Nanobody substitutions against phosphate acetyltransferase

The target is phosphate acetyltransferase from Hyphomicrobiales, possibly a single domain of it: MRIGARASVSRRFEPAEIAAFHRLAGAPEADASTVPEPLVAGMISHLLGVELPGRGTNYLKQSLDFHHAAPASRALVASVEITRLRPEKHLCDLATTVTCDDGRLIATGRALVYVEDVASREPAPDREAS

The starting nanobody, numbered sequentially along its chain, is: QVQLQESGGGLVQAGGSLRLSCTASGRTFFINYMGWFRQAPGKDREFVAAIVVIVGKTDNAGSVKGRFTISRDNAKNTVYLQMNSLKPEDTAVYYCAALIGDYPRDPNRYDYWGQGTQVTVSS

This is the structural model for those sequences.
């Protein structure tokens, strides 16, 4: 792991998936044309736990500012970058973004995570559709 | 915090081609758009083209559509403007710009600007 290292993931959410989320959350009639903020934030959590820093990562803090509603059925790209490493404390700070395929900036933020072996962490496995 | 360096300007005959480059350095992660604007003497700065950095979607002004192509090399933090079929009215100083936010056609929204590079198209 190094400062400036980046990872991204692309995903779309269809109205049926969003409706299923709303049913689980107790709001079965809620609008399914936009992606709920918890699902958008979940893209970042997935990316941190799978790609960079990867498996064994524990969230300590996250902040996200949402700028636009994320549309259903459009590709969203979540991205992270390591901005600070404190290996003696097992800490990694990251910048985070989510962008829609039409250029709309959906969310920006930061994450602070705990990683047991920050300085010796192996690179996350390459994703098939990078 | 972000520095932009243009290159590739010069003198070219009408009908010719040029490729402009712009390299971003510094804290580039939050840049959402990189774009090109141009300014002829006595005129306002005019939108030419922009690219969404992370996804690669492009937007071109109508006046250059089909002739100019914006592209990006992700590994080098560099955007290019390929200018083909150049006309004398394309003569201007071309500016690279970076936008953290949205609304890529509005020059007043851009956060960082390069120094500009002169493009002169002779008859």
């Amino acid at each position: 792991m190094r400062i400036g290292a980046r990872a991204s993931v692309s995903r779309r959410f269809e109205p049926a998936e969003i409706a299923a989320f709303h049913r689980l959350a107790g709001a079965p009639e809620a609008d399914a044309s936009t992606v709920p903020e918890p699902l958008v934030a979940g893209m970042i959590s997935h990316l941190l736990g799978v790609e960079l820093p990867g498996r064994g990562t524990n969230y300590l803090k996250q902040s996200l500012d949402f700028h636009h509603a994320a549309p259903a059925s459009r590709a969203l790209v979540a991205s992270v970058e390591i901005t600070r490493l404190r290996p003696e404390k097992h800490l990694c700070d990251l910048a985070t973004t989510v962008t829609c395929d039409d250029g709309r900036l959906i969310a920006t933020g930061r994450a602070l995570v705990y990683v047991e072996d920050v300085a010796s962490r192996e690179p996350a496995p390459d994703r098939e559709a990078s | 915090q972000v520095q932009l360096q243009e290159s590739g300007g010069g003198l070219v005959q009408a009908g010719g081609s040029l490729r402009l480059s712009c390299t971003a350095s510094g804290r580039t992660f939050f840049i959402n758009y990189m774009g090109w604007f141009r300014q002829a003497p006595g005129k306002d700065r005019e939108f030419v083209a922009a690219i969404v950095v992370i996804v690669g979607k492009t937007d071109n002004a109508g006046s250059v559509k089909g002739r100019f192509t914006i592209s990006r090399d992700n590994a080098k933090n560099t955007v290019y403007l390929q200018m083909n079929s150049l006309k004398p009215e394309d003569t201007a100083v071309y500016y690279c710009a970076a936008l953290i936010g949205d609304y890529p056609r509005d020059p007043n929204r851009y956060d960082y600007w390069g120094q500009g590079t002169q493009v002169t198209v002779s008859s």

All structures and outcomes here are computed predictions, and none has been tested by experiment.

Trial 1 checks F30Y+V52A+I54L in silico, and it looks like a large upgrade in predicted binding. In CDR1, Y30 keeps the phenylalanine's packing against target A95, T97 and T108, and its hydroxyl allows a new hydrogen bond to the backbone of target G109. In CDR2, A52 largely withdraws from target G103, while L54 rests on target V77 instead of T99. The new bond is an appealing explanation, but no substitution is isolated. All three enter the parent sequence.

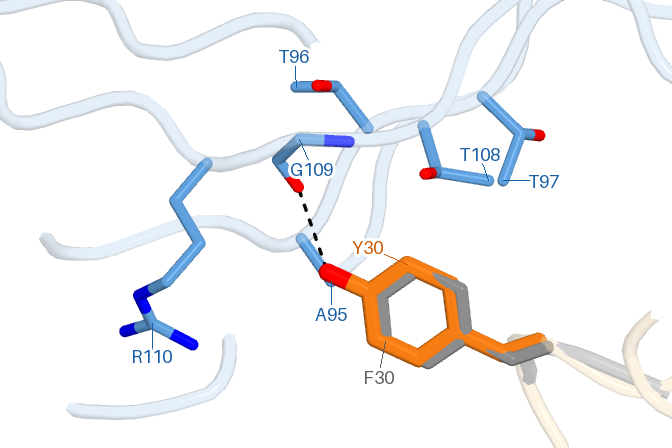
F30Y is shown near target A95, T97, T108 and G109, with the old side chain gray, the new one orange and target residues blue. Each close-up shows one of several predicted models, with close polar atoms joined by dashes; the text counts only contacts that most of the models share.

Following F29M in trial 2, the complex shows greatly impaired predicted binding. The parent's F29, in CDR1, lies across target strand residues R6, S79, V80, E81, A95, T96 and T97, whereas the methionine variant has no reliable pose. A flexible hydrophobic chain probably cannot stand in for a flat ring here.

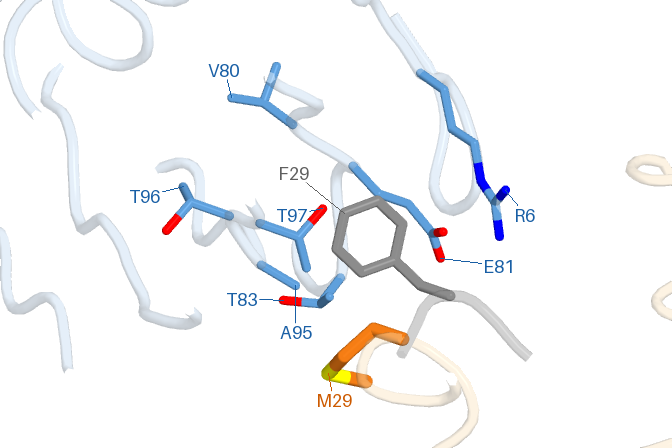
F29M is shown with target R6, V80, E81 and A95 to T97.

In trial 3, the modelled interaction between the target and the F29L+Y30V+L54S variant suffers badly. Both CDR1 rings and the hydroxyl that reaches target G109 are removed, and a small polar serine replaces the leucine beside target V77. The model cannot place this variant with confidence, and the damage cannot be divided among the substitutions.

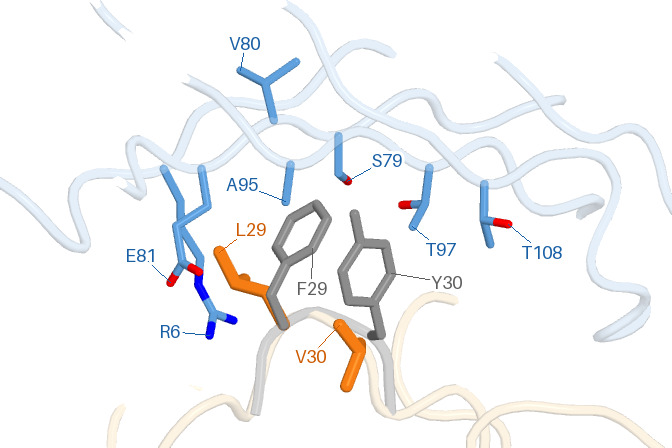
F29L+Y30V is shown near target R6, E81, A95, T97 and T108, with the variant laid onto the parent's pose.

Trial 4 tests F29V, which computes as a large downgrade. No dependable binding mode emerges. Valine is short and branches close to the backbone, so it presumably cannot span the target surface that F29 covers.

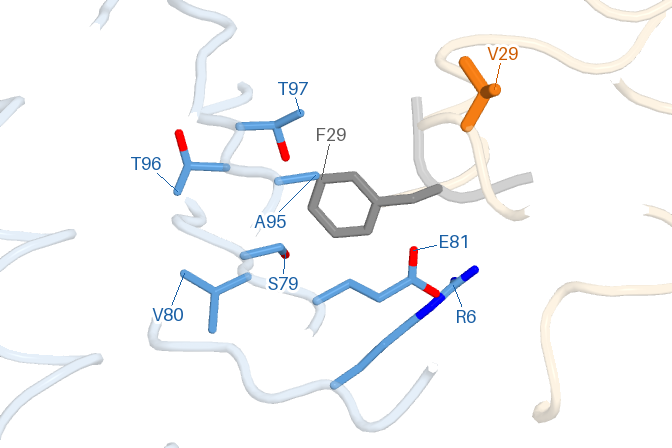
F29V is overlaid on the parent's pose beside target R6, S79 to E81 and A95 to T97.

With F29Y+L54R+D102E in trial 5, predicted binding is severely impaired. In the parent, binder D102 in CDR3 hydrogen bonds to target H68 and the backbone of target L105. Glutamate keeps that charge but extends its reach, arginine brings a charge toward target V77, and tyrosine adds a hydroxyl to the ring at 29. With the pose uncertain, any of these could be responsible.

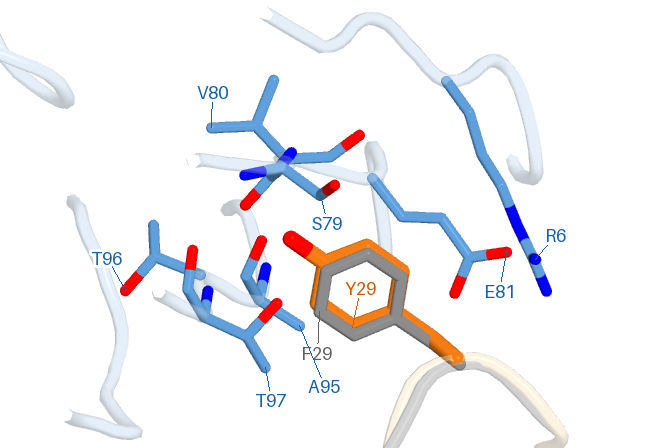
F29Y is overlaid on the parent's pose among target R6, S79 to E81 and A95 to T97.

In trial 6, the predicted interaction with the Y103G variant suffers. Binder Y103 in CDR3 only grazes target H68, and glycine keeps no steady contact. The hydrogen bond from binder T28 to target R6 also disappears. That indirect loss suggests the tyrosine helps position the binder, perhaps by keeping CDR3 less flexible.

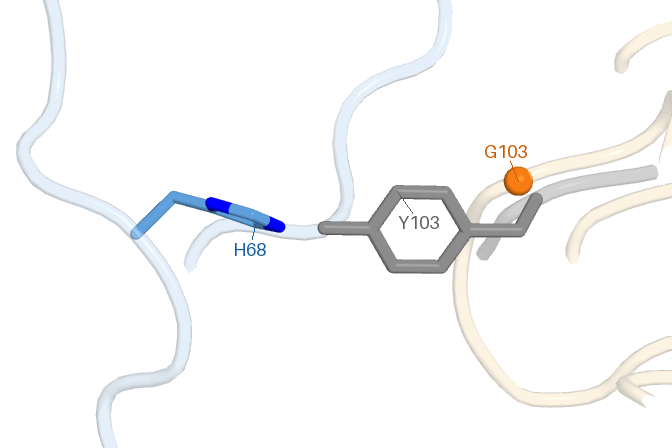
Y103G is shown beside target H68.

Trial 7 checks F29Y alone in silico, and it looks like a major downgrade. The ring is retained, yet the variant has no trustworthy pose. The added hydroxyl may lack room or a bonding partner where F29 meets the target strands. This substitution could be enough to account for trial 5, leaving L54R and D102E unjudged.

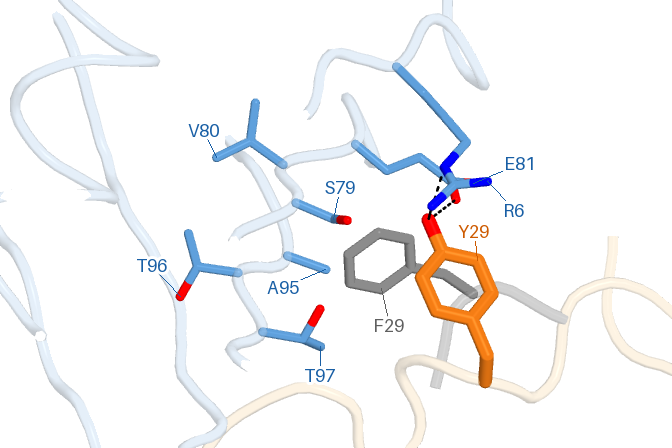
F29Y is shown with target R6, S79 to E81 and A95 to T97.

Following Y30R+I100L+D102T in trial 8, modelled binding falls sharply. Arginine replaces the ring lying on target A95, T97 and T108, and threonine removes the carboxylate by target H68. The leucine alters a CDR3 residue that only brushes target L105. The first two seem likelier causes, but no reliable pose is available to support that reading.

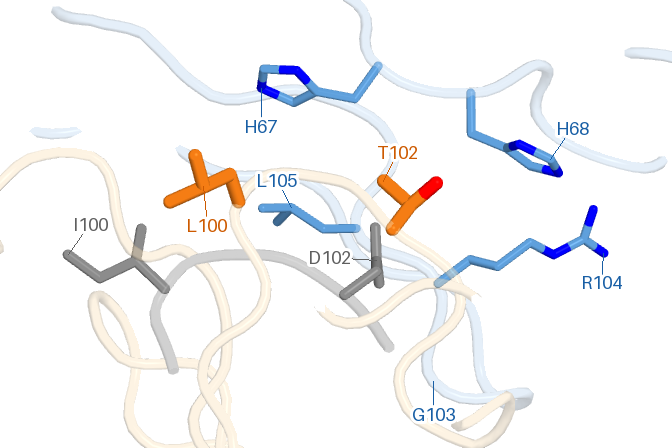
D102T+I100L is shown near target H68, G103, R104 and L105.

In trial 9, the interaction with the binder's D102N variant is predicted to suffer greatly. The model no longer settles on a pose. Asparagine is about the size of aspartate, but is neutral and exchanges an accepting oxygen for a donating amide group. The bonds to target H68 and the L105 backbone therefore probably depend on the carboxylate.

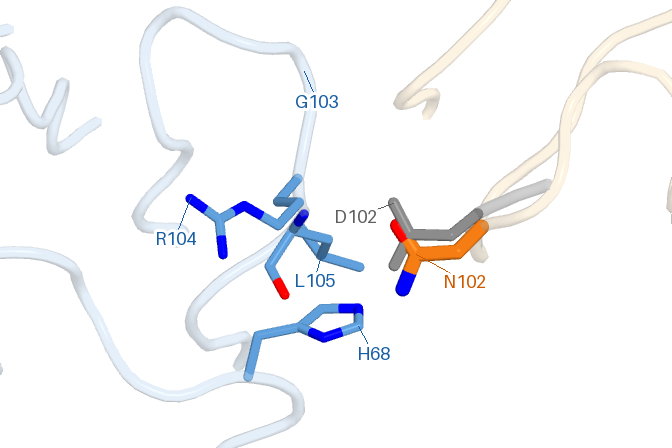
Binder D102N is overlaid on the parent's pose beside target H68 and G103 to L105.

Trial 10 tests L54F, which looks like an upgrade in predicted binding. Where leucine touches target V77, phenylalanine lies against target S79, T97 and T99. These short strand side chains plausibly offer a shallow surface that a flat ring covers well, next to the patch occupied by binder F29. F54 joins the parent sequence.

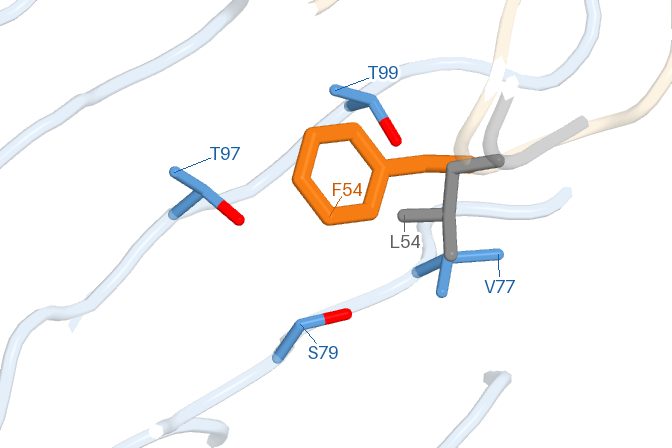
L54F is shown with target V77, S79, T97 and T99.

After Y33W in trial 11, the complex shows improved predicted binding. Both the old and new CDR1 residues pack against target G103 and hydrogen bond to its backbone, so the contacts do not explain the gain. The larger indole may simply fit better over a glycine, which leaves the backbone accessible. W33 is carried forward.

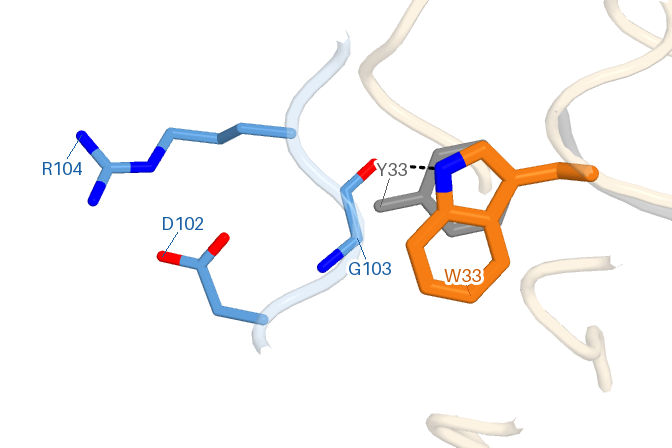
Y33W is shown beside target D102, G103 and R104.

In trial 12, the computed interaction with the N32T+I100F+Y103F variant suffers heavily. In CDR1, T32 still touches target L105 but lacks the asparagine's hydrogen bond to the target G103 backbone. Binder F100 gains packing on target L105 and T108, while binder F103 loses the light touch on target H68 and F54 leaves target T97. The added packing does not rescue the combination, though no single substitution can be blamed.

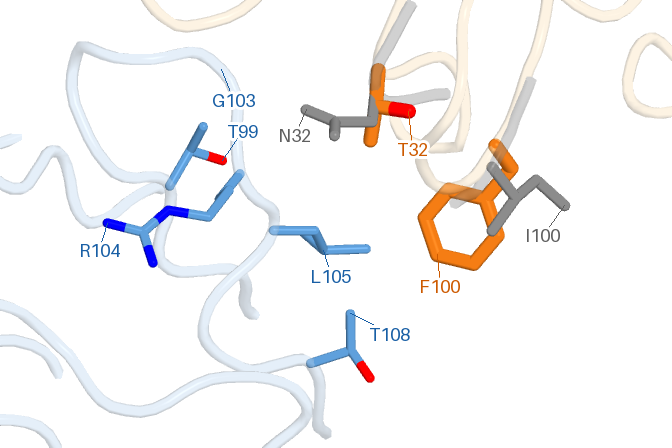
N32T+I100F is shown near target G103, L105 and T108.

Trial 13 checks A52L in silico, and it looks like a large downgrade. Alanine scarcely reaches target G103, whereas leucine presses on both G103 and D101 of the target loop. Meanwhile binder F54 loses target T97, and binder K57 loses target D102. The extra bulk seems to push CDR2 away from more useful contacts.

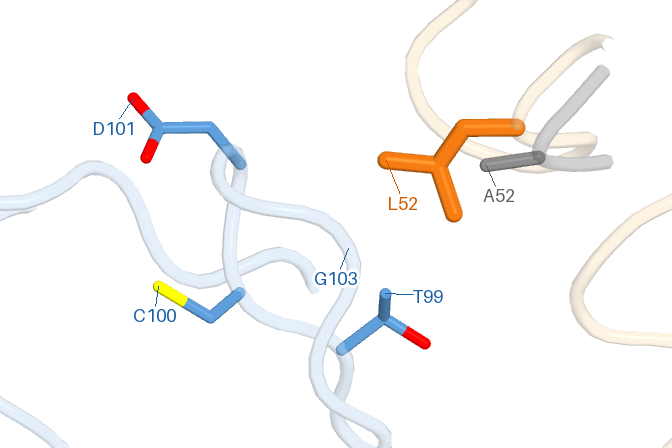
A52L is shown with target T99, C100, D101 and G103.

Following G101A in the binder's CDR3 in trial 14, predicted binding is impaired. Glycine and alanine both make only marginal contact with target L105, so the contacts offer no explanation. The loop may need a backbone conformation that glycine adopts more easily.

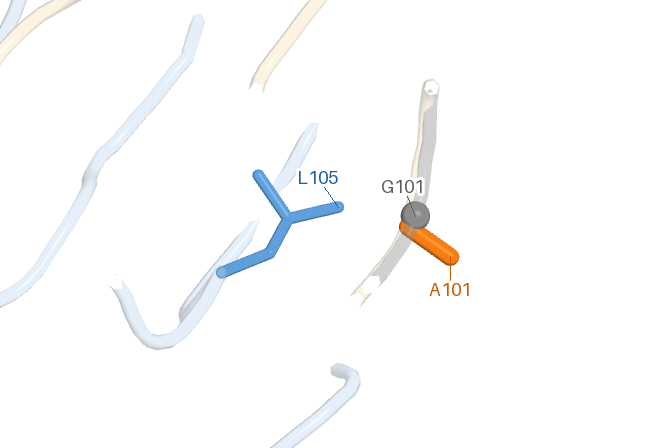
G101A is shown beside target L105.

In trial 15, the modelled interaction with the F29W+Y30H+F54V variant suffers severely. W29 touches target T83 and A95, giving up most of the phenylalanine's patch, and H30 has no steady contact. V54 meets target V77 instead of S79, T97 and T99, and binder T28 loses its bond to target R6. Tryptophan may be too large to seat like F29, but the accompanying substitutions leave that unproven.

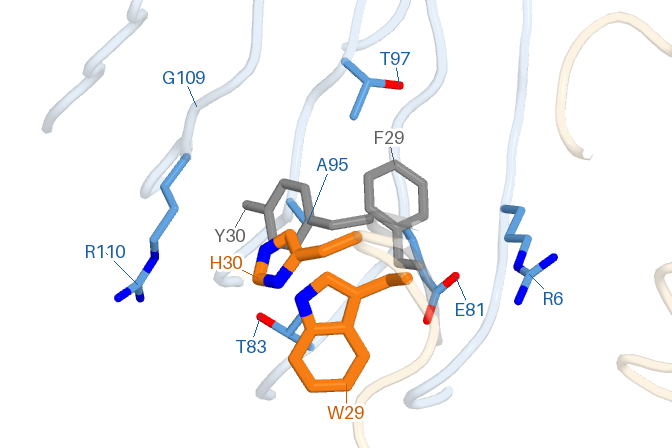
F29W+Y30H is shown near target R6, T83, A95, T97 and G109.

Trial 16 tests F29I+Y30W+N32S, which computes as a steep downgrade. The variant cannot be placed reliably. It lacks the ring at 29, the hydroxyl that reaches target G109 and the amide by target G103. Given the earlier single substitutions, losing F29 might suffice, so little can be concluded about W30 or S32.

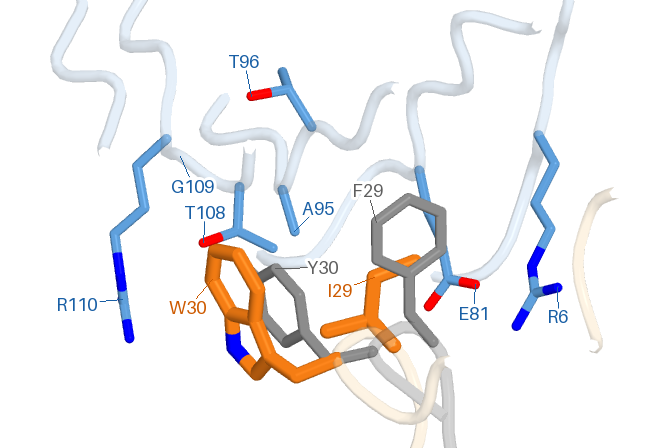
F29I+Y30W is shown near target R6, E81, A95, T108 and G109.

With V55P in trial 17, predicted binding is greatly impaired. Valine in CDR2 packs against target V77 and D101, while proline retains only D101. Binder F54 also loses target S79 and T97, and binder T28 loses its bond to target R6. Proline's constrained backbone probably reshapes the loop and unseats the neighboring ring.

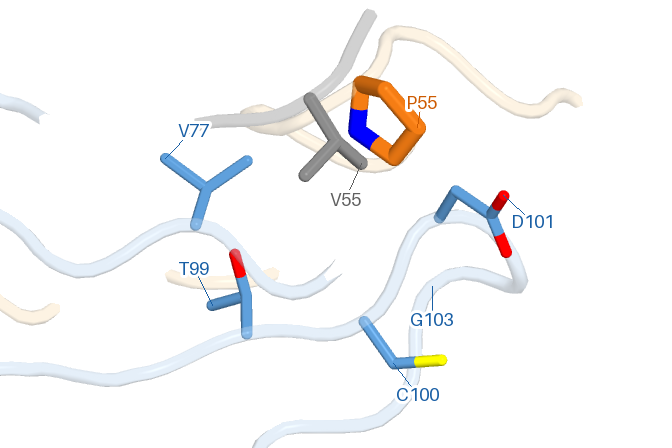
V55P is shown with target V77, T99, D101 and G103.

The best design overall comes from trial 11 and carries F30Y+Y33W+V52A+I54F relative to the start. It has a confidently modelled interface and far better predicted binding than the starting nanobody. Its sequence is: QVQLQESGGGLVQAGGSLRLSCTASGRTFYINWMGWFRQAPGKDREFVAAIAVFVGKTDNAGSVKGRFTISRDNAKNTVYLQMNSLKPEDTAVYYCAALIGDYPRDPNRYDYWGQGTQVTVSS

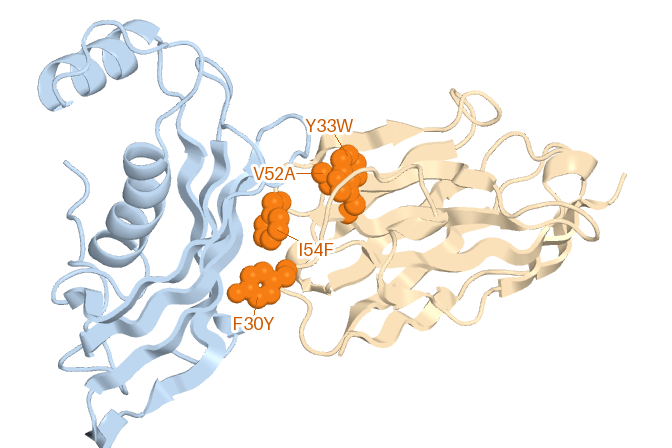
The whole final complex is shown with the target pale blue, the binder pale orange and side chains that differ from the start as orange spheres.

On this target, the predictions favor aromatic rings laid across the strands. Binder 29 needs phenylalanine for the patch around target R6, S79 to E81 and A95 to T97, since methionine, valine and even tyrosine each fare much worse alone. Phenylalanine also suits binder 54, over target S79, T97 and T99. Tyrosine at binder 30 combines packing with a bond to the target G109 backbone, though its benefit is never isolated. Binder T28 adds a hydrogen bond to target R6, which also lies close to the like charge of framework R72 in the binder, an untested possible liability.

Along the target loops, the predictions favor hydrogen bonds to exposed backbone. Binder N32 and W33 engage target G103, with tryptophan preferred over tyrosine at 33, and binder 102 needs aspartate for target H68 and L105. Around these anchors, the models favor a small residue at binder 52, valine at 55, glycine at 101 and tyrosine at 103. They argue against replacing F29, neutralizing binder D102, adding bulk at 52 or putting proline at 55, and against assuming that a residue with little target contact is free to change.